Interviewer: The target is the flagellar protein FlgN, from the Terrabacteria group.

Target sequence: MHMGSTAGQLRQILERELAIHRELLRLARSRHLLLKQGRFDEAADLAVLEAAYIVTLRELEARRRQLRHKTSTTVPDVATFTRQIATLVRGLGAVERANRTLWSERVLAPALAAIASASTSQAQARLN

Starting nanobody: EVQLVESGGGLVQAGGSLRLSCVASGIKFRSKGQAWYRQPPGNERDWVATIYGSRKIYADSVKGRFTVSRDNAKNTLYLQMNSLEPEDTATYYCWDFNKRIWGQGTLVTVSS

Backbone model:
Amino acid sequence: MHMGSTAGQLRQILERELAIHRELLRLARSRHLLLKQGRFDEAADLAVLEAAYIVTLRELEARRRQLRHKTSTTVPDVATFTRQIATLVRGLGAVERANRTLWSERVLAPALAAIASASTSQAQARLN
Amino acid sequence: EVQLVESGGGLVQAGGSLRLSCVASGIKFRSKGQAWYRQPPGNERDWVATIYGSRKIYADSVKGRFTVSRDNAKNTLYLQMNSLEPEDTATYYCWDFNKRIWGQGTLVTVSS
């Protein structure tokens, strides 16, 4: 009996989701430091990398839901994975809110001030 | 109506090179960027490279060997793959972050 073929796949997916959430938090914290230091191009590169990881994460989530719908297999330690991911998601949310505030203060507000003294189309291109 | 079509995959020996193309229709490659992903057999699609504005970033496993580029006049994304290794064997997919769509993929097989 290979209890582990579907359960093993679900466990592997959860392990990968956990690893990606850890990486997203690490990148968000690194981006926070870069924003504080005024290293905006480097911070933008990390945001692009975060977006790339989110694509893989969404695929993993969809695959997990498909496997759950095809079977009633129970994955050991599901509650542990769920708690760890929930903790990372809360931490990521807090850091991302702080990053949006820093972005607004260090990038958006100065750009809006520049709009007051420049044509709207040129200043708008810089904000995008 | 919006489509991404990858091409250029095939069988190549280790150490060889391939150039992949992704032609877009119904969309212009622009602001939010485009990426290459690859799906090894039995796994999820892993990120390979992203082009965003004039910037290019790469997964650690391909840095120095792969180059992403874009020709906006041809609405085409490229991936130049050099020094190919058996671990690069995968179906390669083009991704547009703006429309959030995939192409159908092109298979690259690297033999030792």

Designer: Every structure and outcome here is a computed prediction, not a measurement.

Interviewer: Numbering sequentially along each chain, how does the nanobody fare with R55D+I57T+F97M?

Designer: It ranks far lower, with no reliable pose. In the starting nanobody, Arg55 of CDR2 forms salt bridges with the target's Asp41 and Asp45, so an aspartate there would likely be repelled. Ile57 rests on the target's Val48 and Leu49, and Phe97 of CDR3 covers its Ala51 and Ala52. Any of the three replacements could contribute.

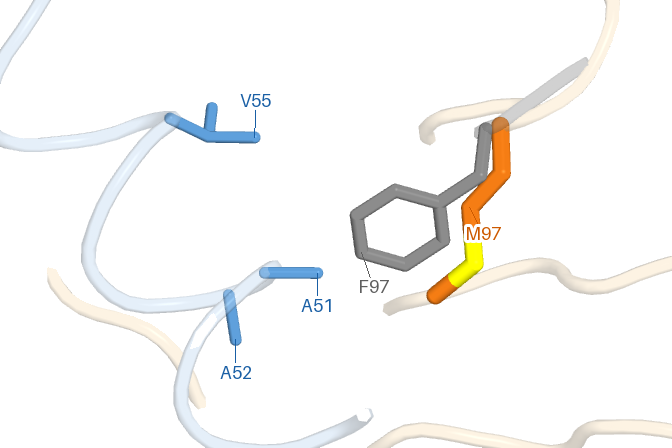
F97M overlaid on the earlier pose near the target's Ala51, Ala52 and Val55, with the old side chain gray, the new one orange and target residues blue. Dashes in these pictures mark polar contacts in a single prediction; the text goes by what most predictions agree on, which may be fewer bonds.

Interviewer: What about T50P+Y52W+I57T, all in CDR2?

Designer: This candidate ranks higher and becomes the parent sequence. Trp52 keeps tyrosine's contact with the target's Val48 and also lies against Asp45, hydrogen bonding to it, as an indole NH can. Pro50 and Thr57 touch the target more lightly than their predecessors. In the framework, Gly42 and Asp46 gain hydrogen bonds to the target's Arg63 and Thr56, respectively, while Arg45 loses its bond to Thr56. The credit belongs to the set.

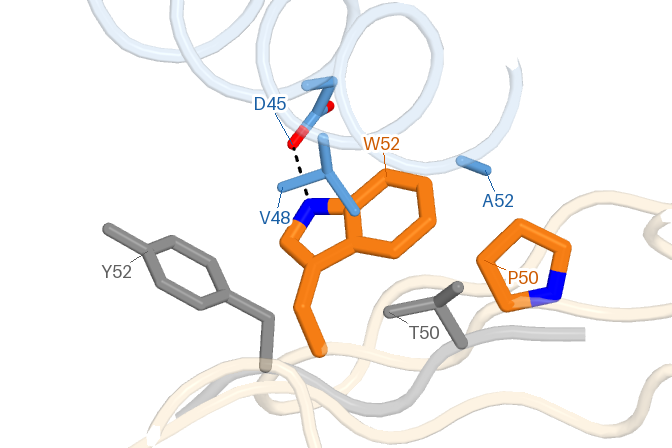
Y52W and T50P beside the target's Asp45, Val48 and Ala52.

Interviewer: From that parent sequence, what does W52Y+F97M do?

Designer: It drops far lower, and the complex cannot be placed with confidence. The binder gives up the indole that bonds to the target's Asp45, and trades the flat ring over Ala51 and Ala52 for a flexible chain. Tyr52 was workable at the start, which casts some suspicion on Met97.

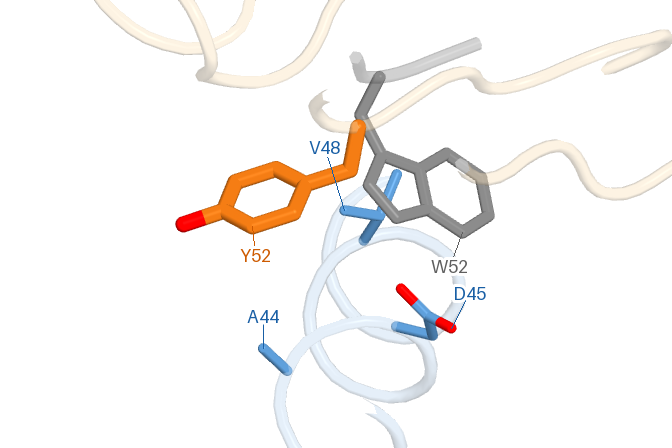
W52Y with the target's Ala44, Asp45 and Val48.

Interviewer: And W52Y+S54D+F97Y?

Designer: Far lower too, without a dependable pose. Ser54 in CDR2 has no steady contact, but aspartate adds negative charge to a loop facing the target's Asp45. Tyr97 brings a hydroxyl toward nonpolar alanines, and the Trp52 indole is gone again.

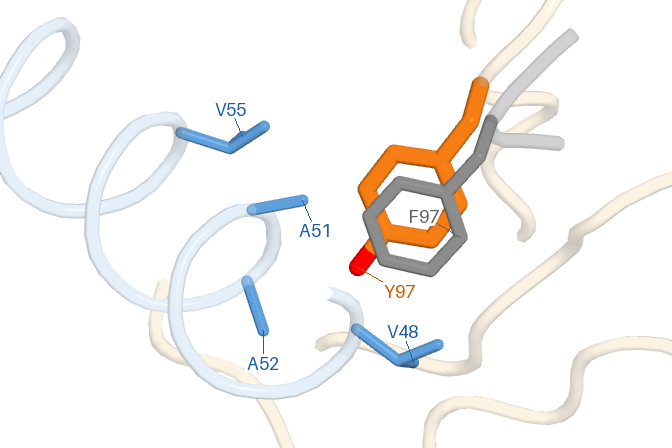
F97Y near the target's Val48, Ala51, Ala52 and Val55.

Interviewer: How does P50H+W95F compare?

Designer: The ranking falls a long way, and no convincing complex forms. The binder's Pro50 only grazes the target's Val48 and Ala52, so there may be little room for histidine. Trp95 in CDR3 leans on the target's Val55, which a smaller ring may cover less well.

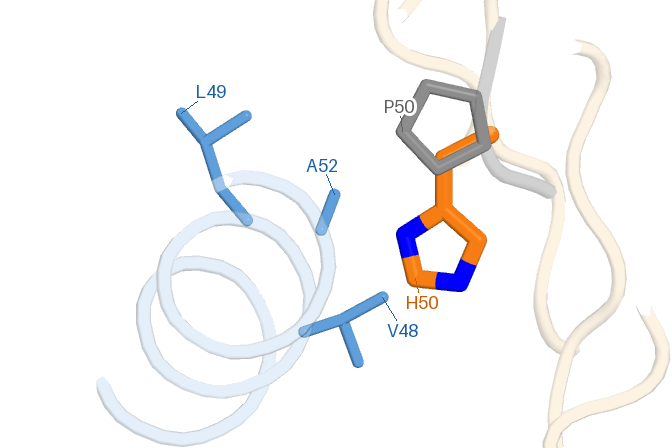
P50H overlaid on the earlier pose by the target's Val48, Leu49 and Ala52.

Interviewer: Suppose the replacements are R55Y+T57S+F97S.

Designer: That ranks far below the parent sequence, with its placement uncertain. Tyrosine cannot keep Arg55's salt bridge to the target's Asp45. The serines remove Thr57's methyl group near Leu49 and Phe97's ring over the alanines, plausibly leaving too little nonpolar contact.

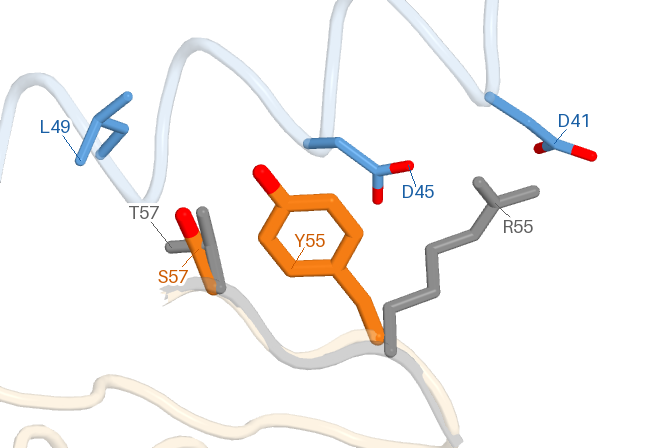
R55Y and T57S overlaid on the earlier pose near the target's Asp41, Asp45 and Leu49.

Interviewer: What happens with W52N+W95I?

Designer: It ranks far lower, though it does yield a pose. Asn52 still hydrogen bonds to the target's Asp45 and touches Val48, but no longer packs against Asp45. Ile95 scarcely reaches Val55. The binder's Pro50 and Phe97 gain contact with Ala52 and Val48, respectively, which apparently cannot make up for losing two large rings.

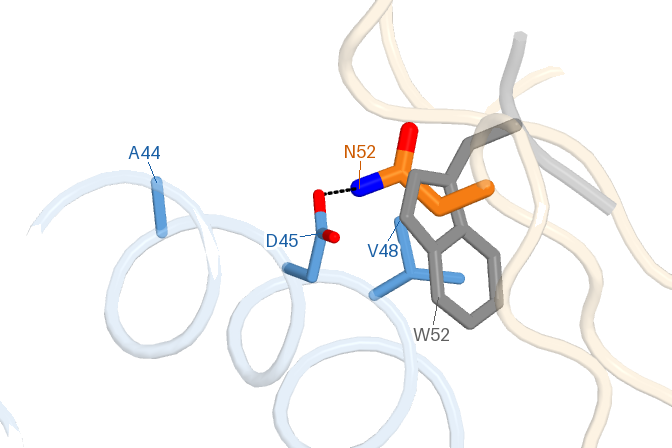
W52N beside the target's Ala44, Asp45 and Val48.

Interviewer: Where does P50Y+W95R+F97W land?

Designer: Far lower, with no trustworthy arrangement. Arginine puts a charge where the binder's Trp95 meets the target's hydrophobic Val55. Tyr50 and Trp97 both add bulk near the target's Ala52 and could crowd the helix.

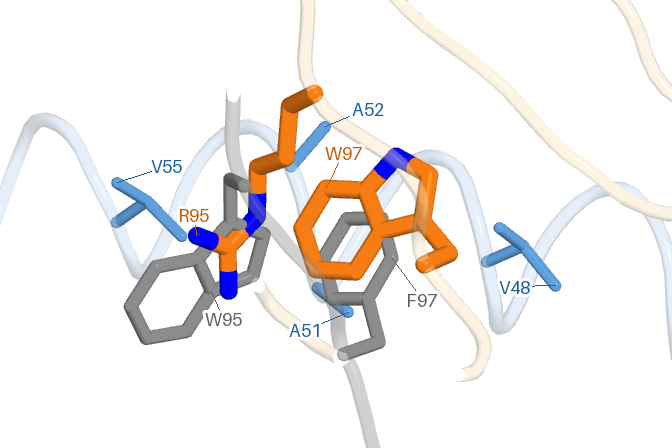
F97W and W95R with the target's Val48, Ala51, Ala52 and Val55.

Interviewer: Next is P50Q+W52S.

Designer: The parent sequence ranks far higher than this candidate, whose pose is unresolved. Serine offers much less surface than Trp52 to the target's Val48 and Asp45, while glutamine puts a polar group where Pro50 faces nonpolar side chains.

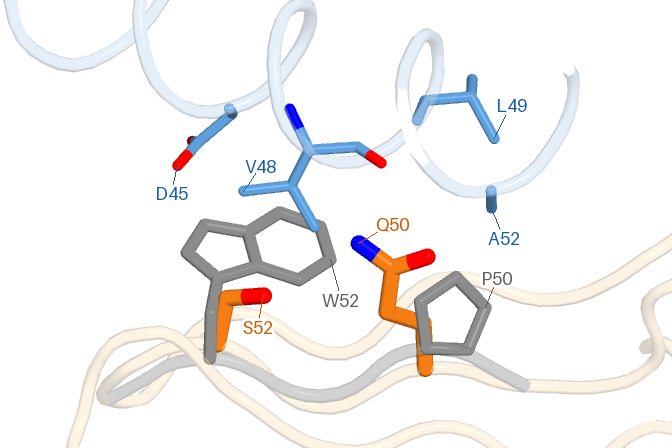
W52S and P50Q overlaid on the earlier pose near the target's Asp45, Val48, Leu49 and Ala52.

Interviewer: What comes of P50G+T57N?

Designer: A much lower ranking and no settled pose. The binder's Pro50 and Thr57 only brush the target, so contacts explain little. Glycine may loosen a backbone that proline holds rigid, and asparagine may suit the target's Leu49 poorly.

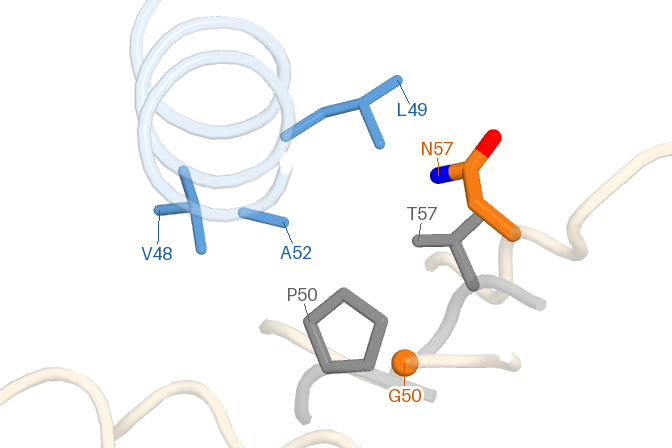
T57N and P50G beside the target's Val48, Leu49 and Ala52.

Interviewer: W52Y+T57I+F97L restores two starting residues. How does it do?

Designer: It places far lower and has no reliable pose. It differs from the starting nanobody only by Pro50 and Leu97. Perhaps leucine cannot match phenylalanine's flat face over the target's Ala51 and Ala52, or perhaps Pro50 depends on the neighbors it arrived with.

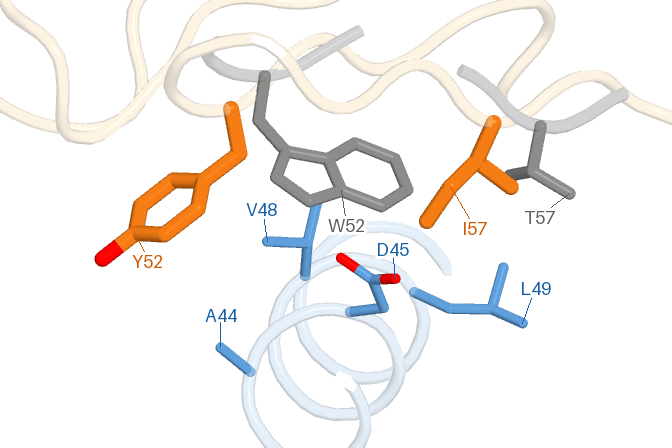
W52Y and T57I near the target's Ala44, Asp45, Val48 and Leu49.

Interviewer: And the combination W52H+T57V+F97Y?

Designer: Again far lower, with no clear docking. Histidine could in principle keep Trp52's hydrogen bond to the target's Asp45, and valine is about the size of Thr57, near Leu49. Tyr97's hydroxyl may be unwelcome by the alanines, but nothing isolates it.

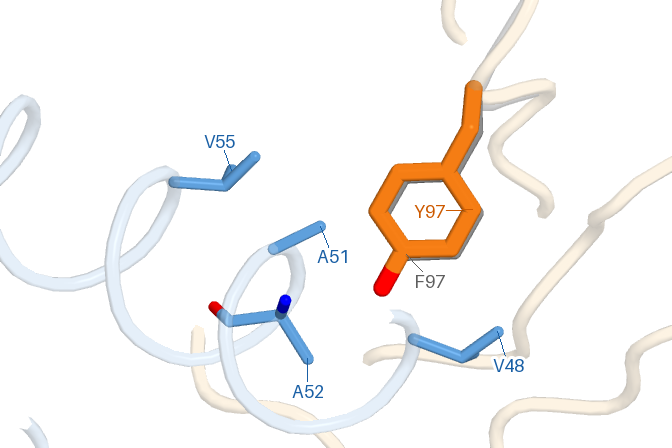
F97Y facing the target's Val48, Ala51, Ala52 and Val55.

Interviewer: What is the prediction for P50N+R55D?

Designer: It sinks far below the parent sequence, lacking a credible pose. The binder's salt bridge from Arg55 to the target's Asp45 gives way to a probable clash of like charges. Asn50 also swaps a rigid, nonpolar ring for an amide near the target's Val48.

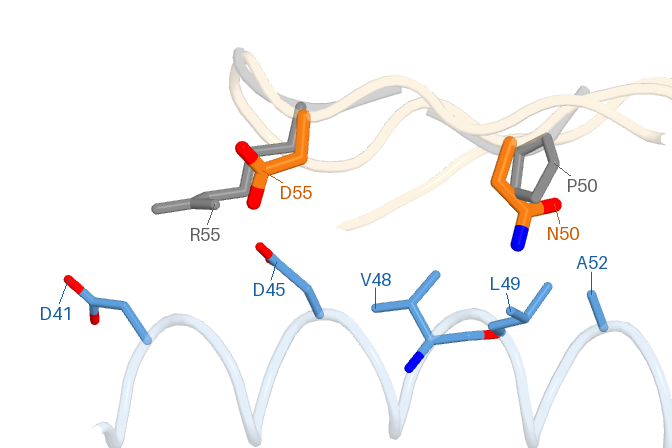
R55D and P50N overlaid on the earlier pose by the target's Asp41, Asp45, Val48, Leu49 and Ala52.

Interviewer: How about W52K+R55K+F97S?

Designer: That candidate ranks far lower, and its position on the target is undetermined. Two lysines should suit the target's Asp45 electrostatically, but the rings covering Val48, Ala51 and Ala52 are gone. Positive charge alone seems insufficient.

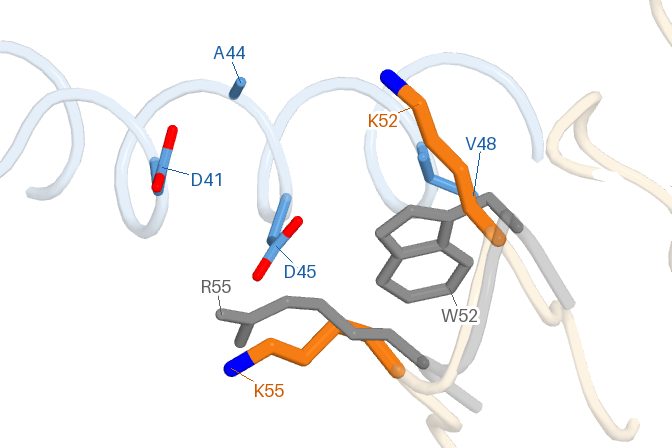
W52K and R55K with the target's Asp41, Ala44, Asp45 and Val48.

Interviewer: What does P50L+R55M give?

Designer: Another steep fall in rank, with no firm pose. Methionine keeps much of Arg55's length but none of its charge for the target's Asp45. Leucine is nonpolar like Pro50, yet bulkier and without its backbone constraint.

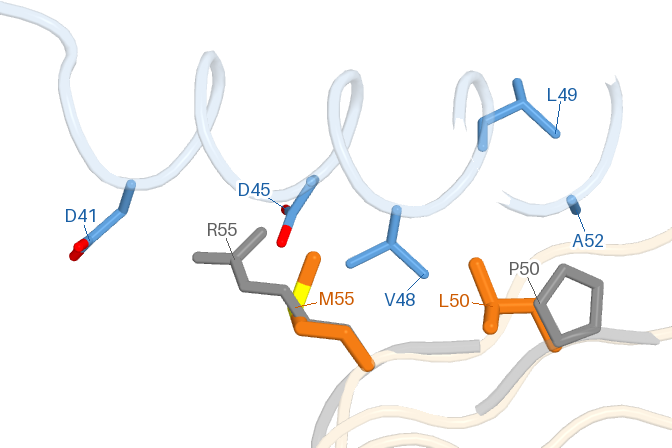
R55M and P50L overlaid on the earlier pose near the target's Asp41, Asp45, Val48, Leu49 and Ala52.

Interviewer: Then there is W52S+R55K+F97R.

Designer: It ranks lower, though less drastically. Ser52 retains the hydrogen bond to the target's Asp45 and the contact with Val48. Lys55 lies against Asp45 without arginine's salt bridge. Arg97 runs along the target's Ala47, Val48 and Ala51 but leaves Ala52, which the framework's Tyr37 now packs against. Arginine's long stem may partly stand in for the ring.

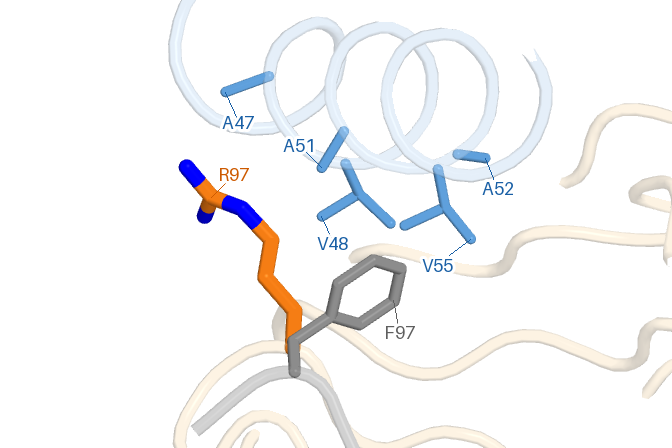
F97R beside the target's Ala47, Val48, Ala51, Ala52 and Val55.

Interviewer: And W52H+R55K?

Designer: This one ranks higher and is carried forward as the parent sequence. His52 keeps the hydrogen bond to the target's Asp45 and the contact with Val48, and adds Ala44. The binder's Pro50 now rests on Ala52, and Phe97 extends to Val48. Lys55 touches Asp45 without a salt bridge, and the framework's Gly42 loses its bond to Arg63. Closer packing may outweigh those losses, though neither replacement is tested alone. His52's earlier poor showing probably reflects its companions.

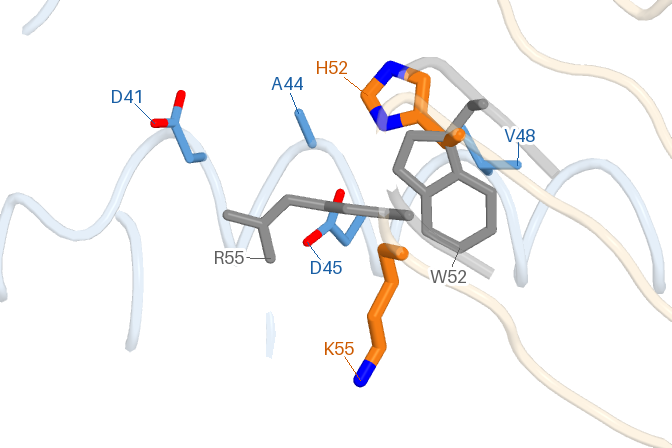
W52H and R55K near the target's Asp41, Ala44, Asp45 and Val48.

Interviewer: On that background, what does P50T+W95F+F97Y do?

Designer: It ranks far lower, with no dependable complex. The binder's Pro50, Trp95 and Phe97 together cover the target's Val48, Ala51, Ala52 and Val55. Adding two hydroxyls and shrinking a ring may spoil that nonpolar fit, although Thr50 was tolerated at the start.

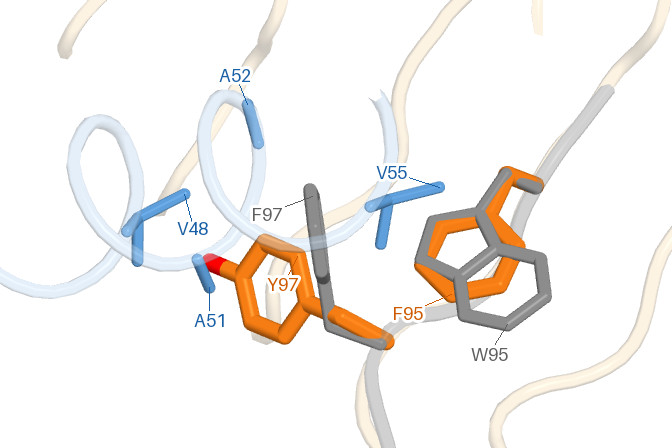
F97Y and W95F overlaid on the earlier pose by the target's Val48, Ala51, Ala52 and Val55.

Interviewer: What about H52V+K55H+F97W?

Designer: The candidate comes out far lower, and its pose shifts. Val52 touches the target's Val48 and Ile115 but cannot hydrogen bond to Asp45. His55 takes over that bond and meets Asp41 and Ala44. Trp97 leaves Val48 and reaches Val55, while the framework's Glu44 loses contact with the target's Glu59. The new contacts apparently do not compensate for the displacement.

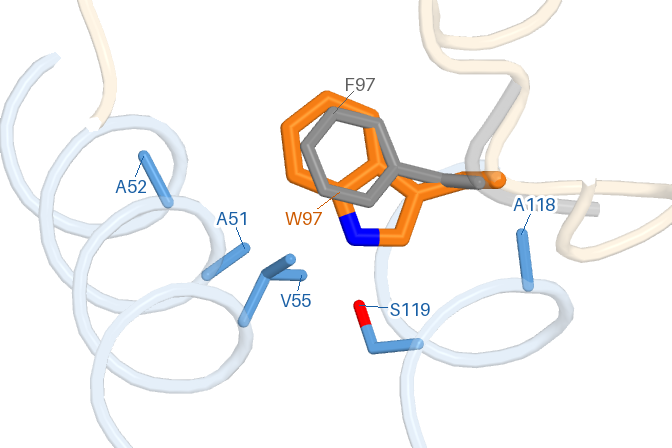
F97W with the old binder overlaid on the new pose, near the target's Ala51, Ala52, Val55, Ala118 and Ser119.

Interviewer: Which design ranks highest overall?

Designer: The one carrying T50P+Y52H+R55K+I57T relative to the start. It ranks far higher than the starting nanobody, with a moderately confident predicted interface.

Final sequence: EVQLVESGGGLVQAGGSLRLSCVASGIKFRSKGQAWYRQPPGNERDWVAPIHGSKKTYADSVKGRFTVSRDNAKNTLYLQMNSLEPEDTATYYCWDFNKRIWGQGTLVTVSS

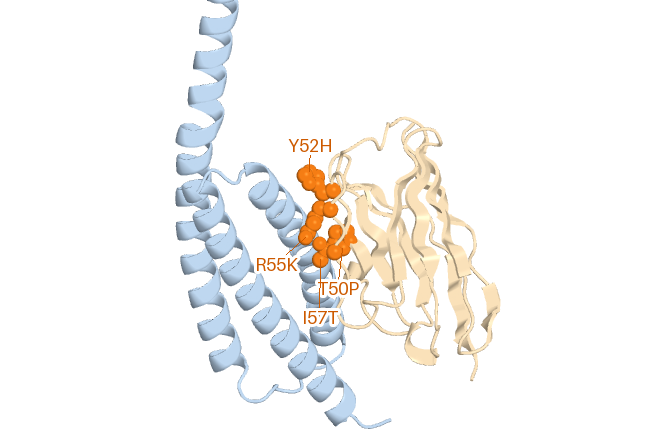
The whole final complex, with the target pale blue, the binder pale orange and side chains that differ from the start as orange spheres.

Interviewer: What does this target want from a binder?

Designer: The predictions favor nonpolar cover along its helix: Phe97 over the target's Val48, Ala51 and Ala52, compact Pro50 on Ala52, Thr57 by Leu49, and Trp95 and Trp102 on Val55. The framework contributes heavily and is never varied. Its Trp47 covers Leu49, Ala52 and Tyr53, Tyr37 hydrogen bonds to Ala52's backbone, Glu44 and Asp46 pair with the target's Arg16, and Arg45 pairs with Glu59.

Near the target's Asp45, they favor a hydrogen-bonding ring at binder position 52, histidine or tryptophan, with lysine or arginine at 55. They disfavor acidic residues in that loop and bulky ones at 50. Every candidate that changes Trp95 or Phe97 ranks lower, so the predictions favor keeping both, though those replacements always come with others.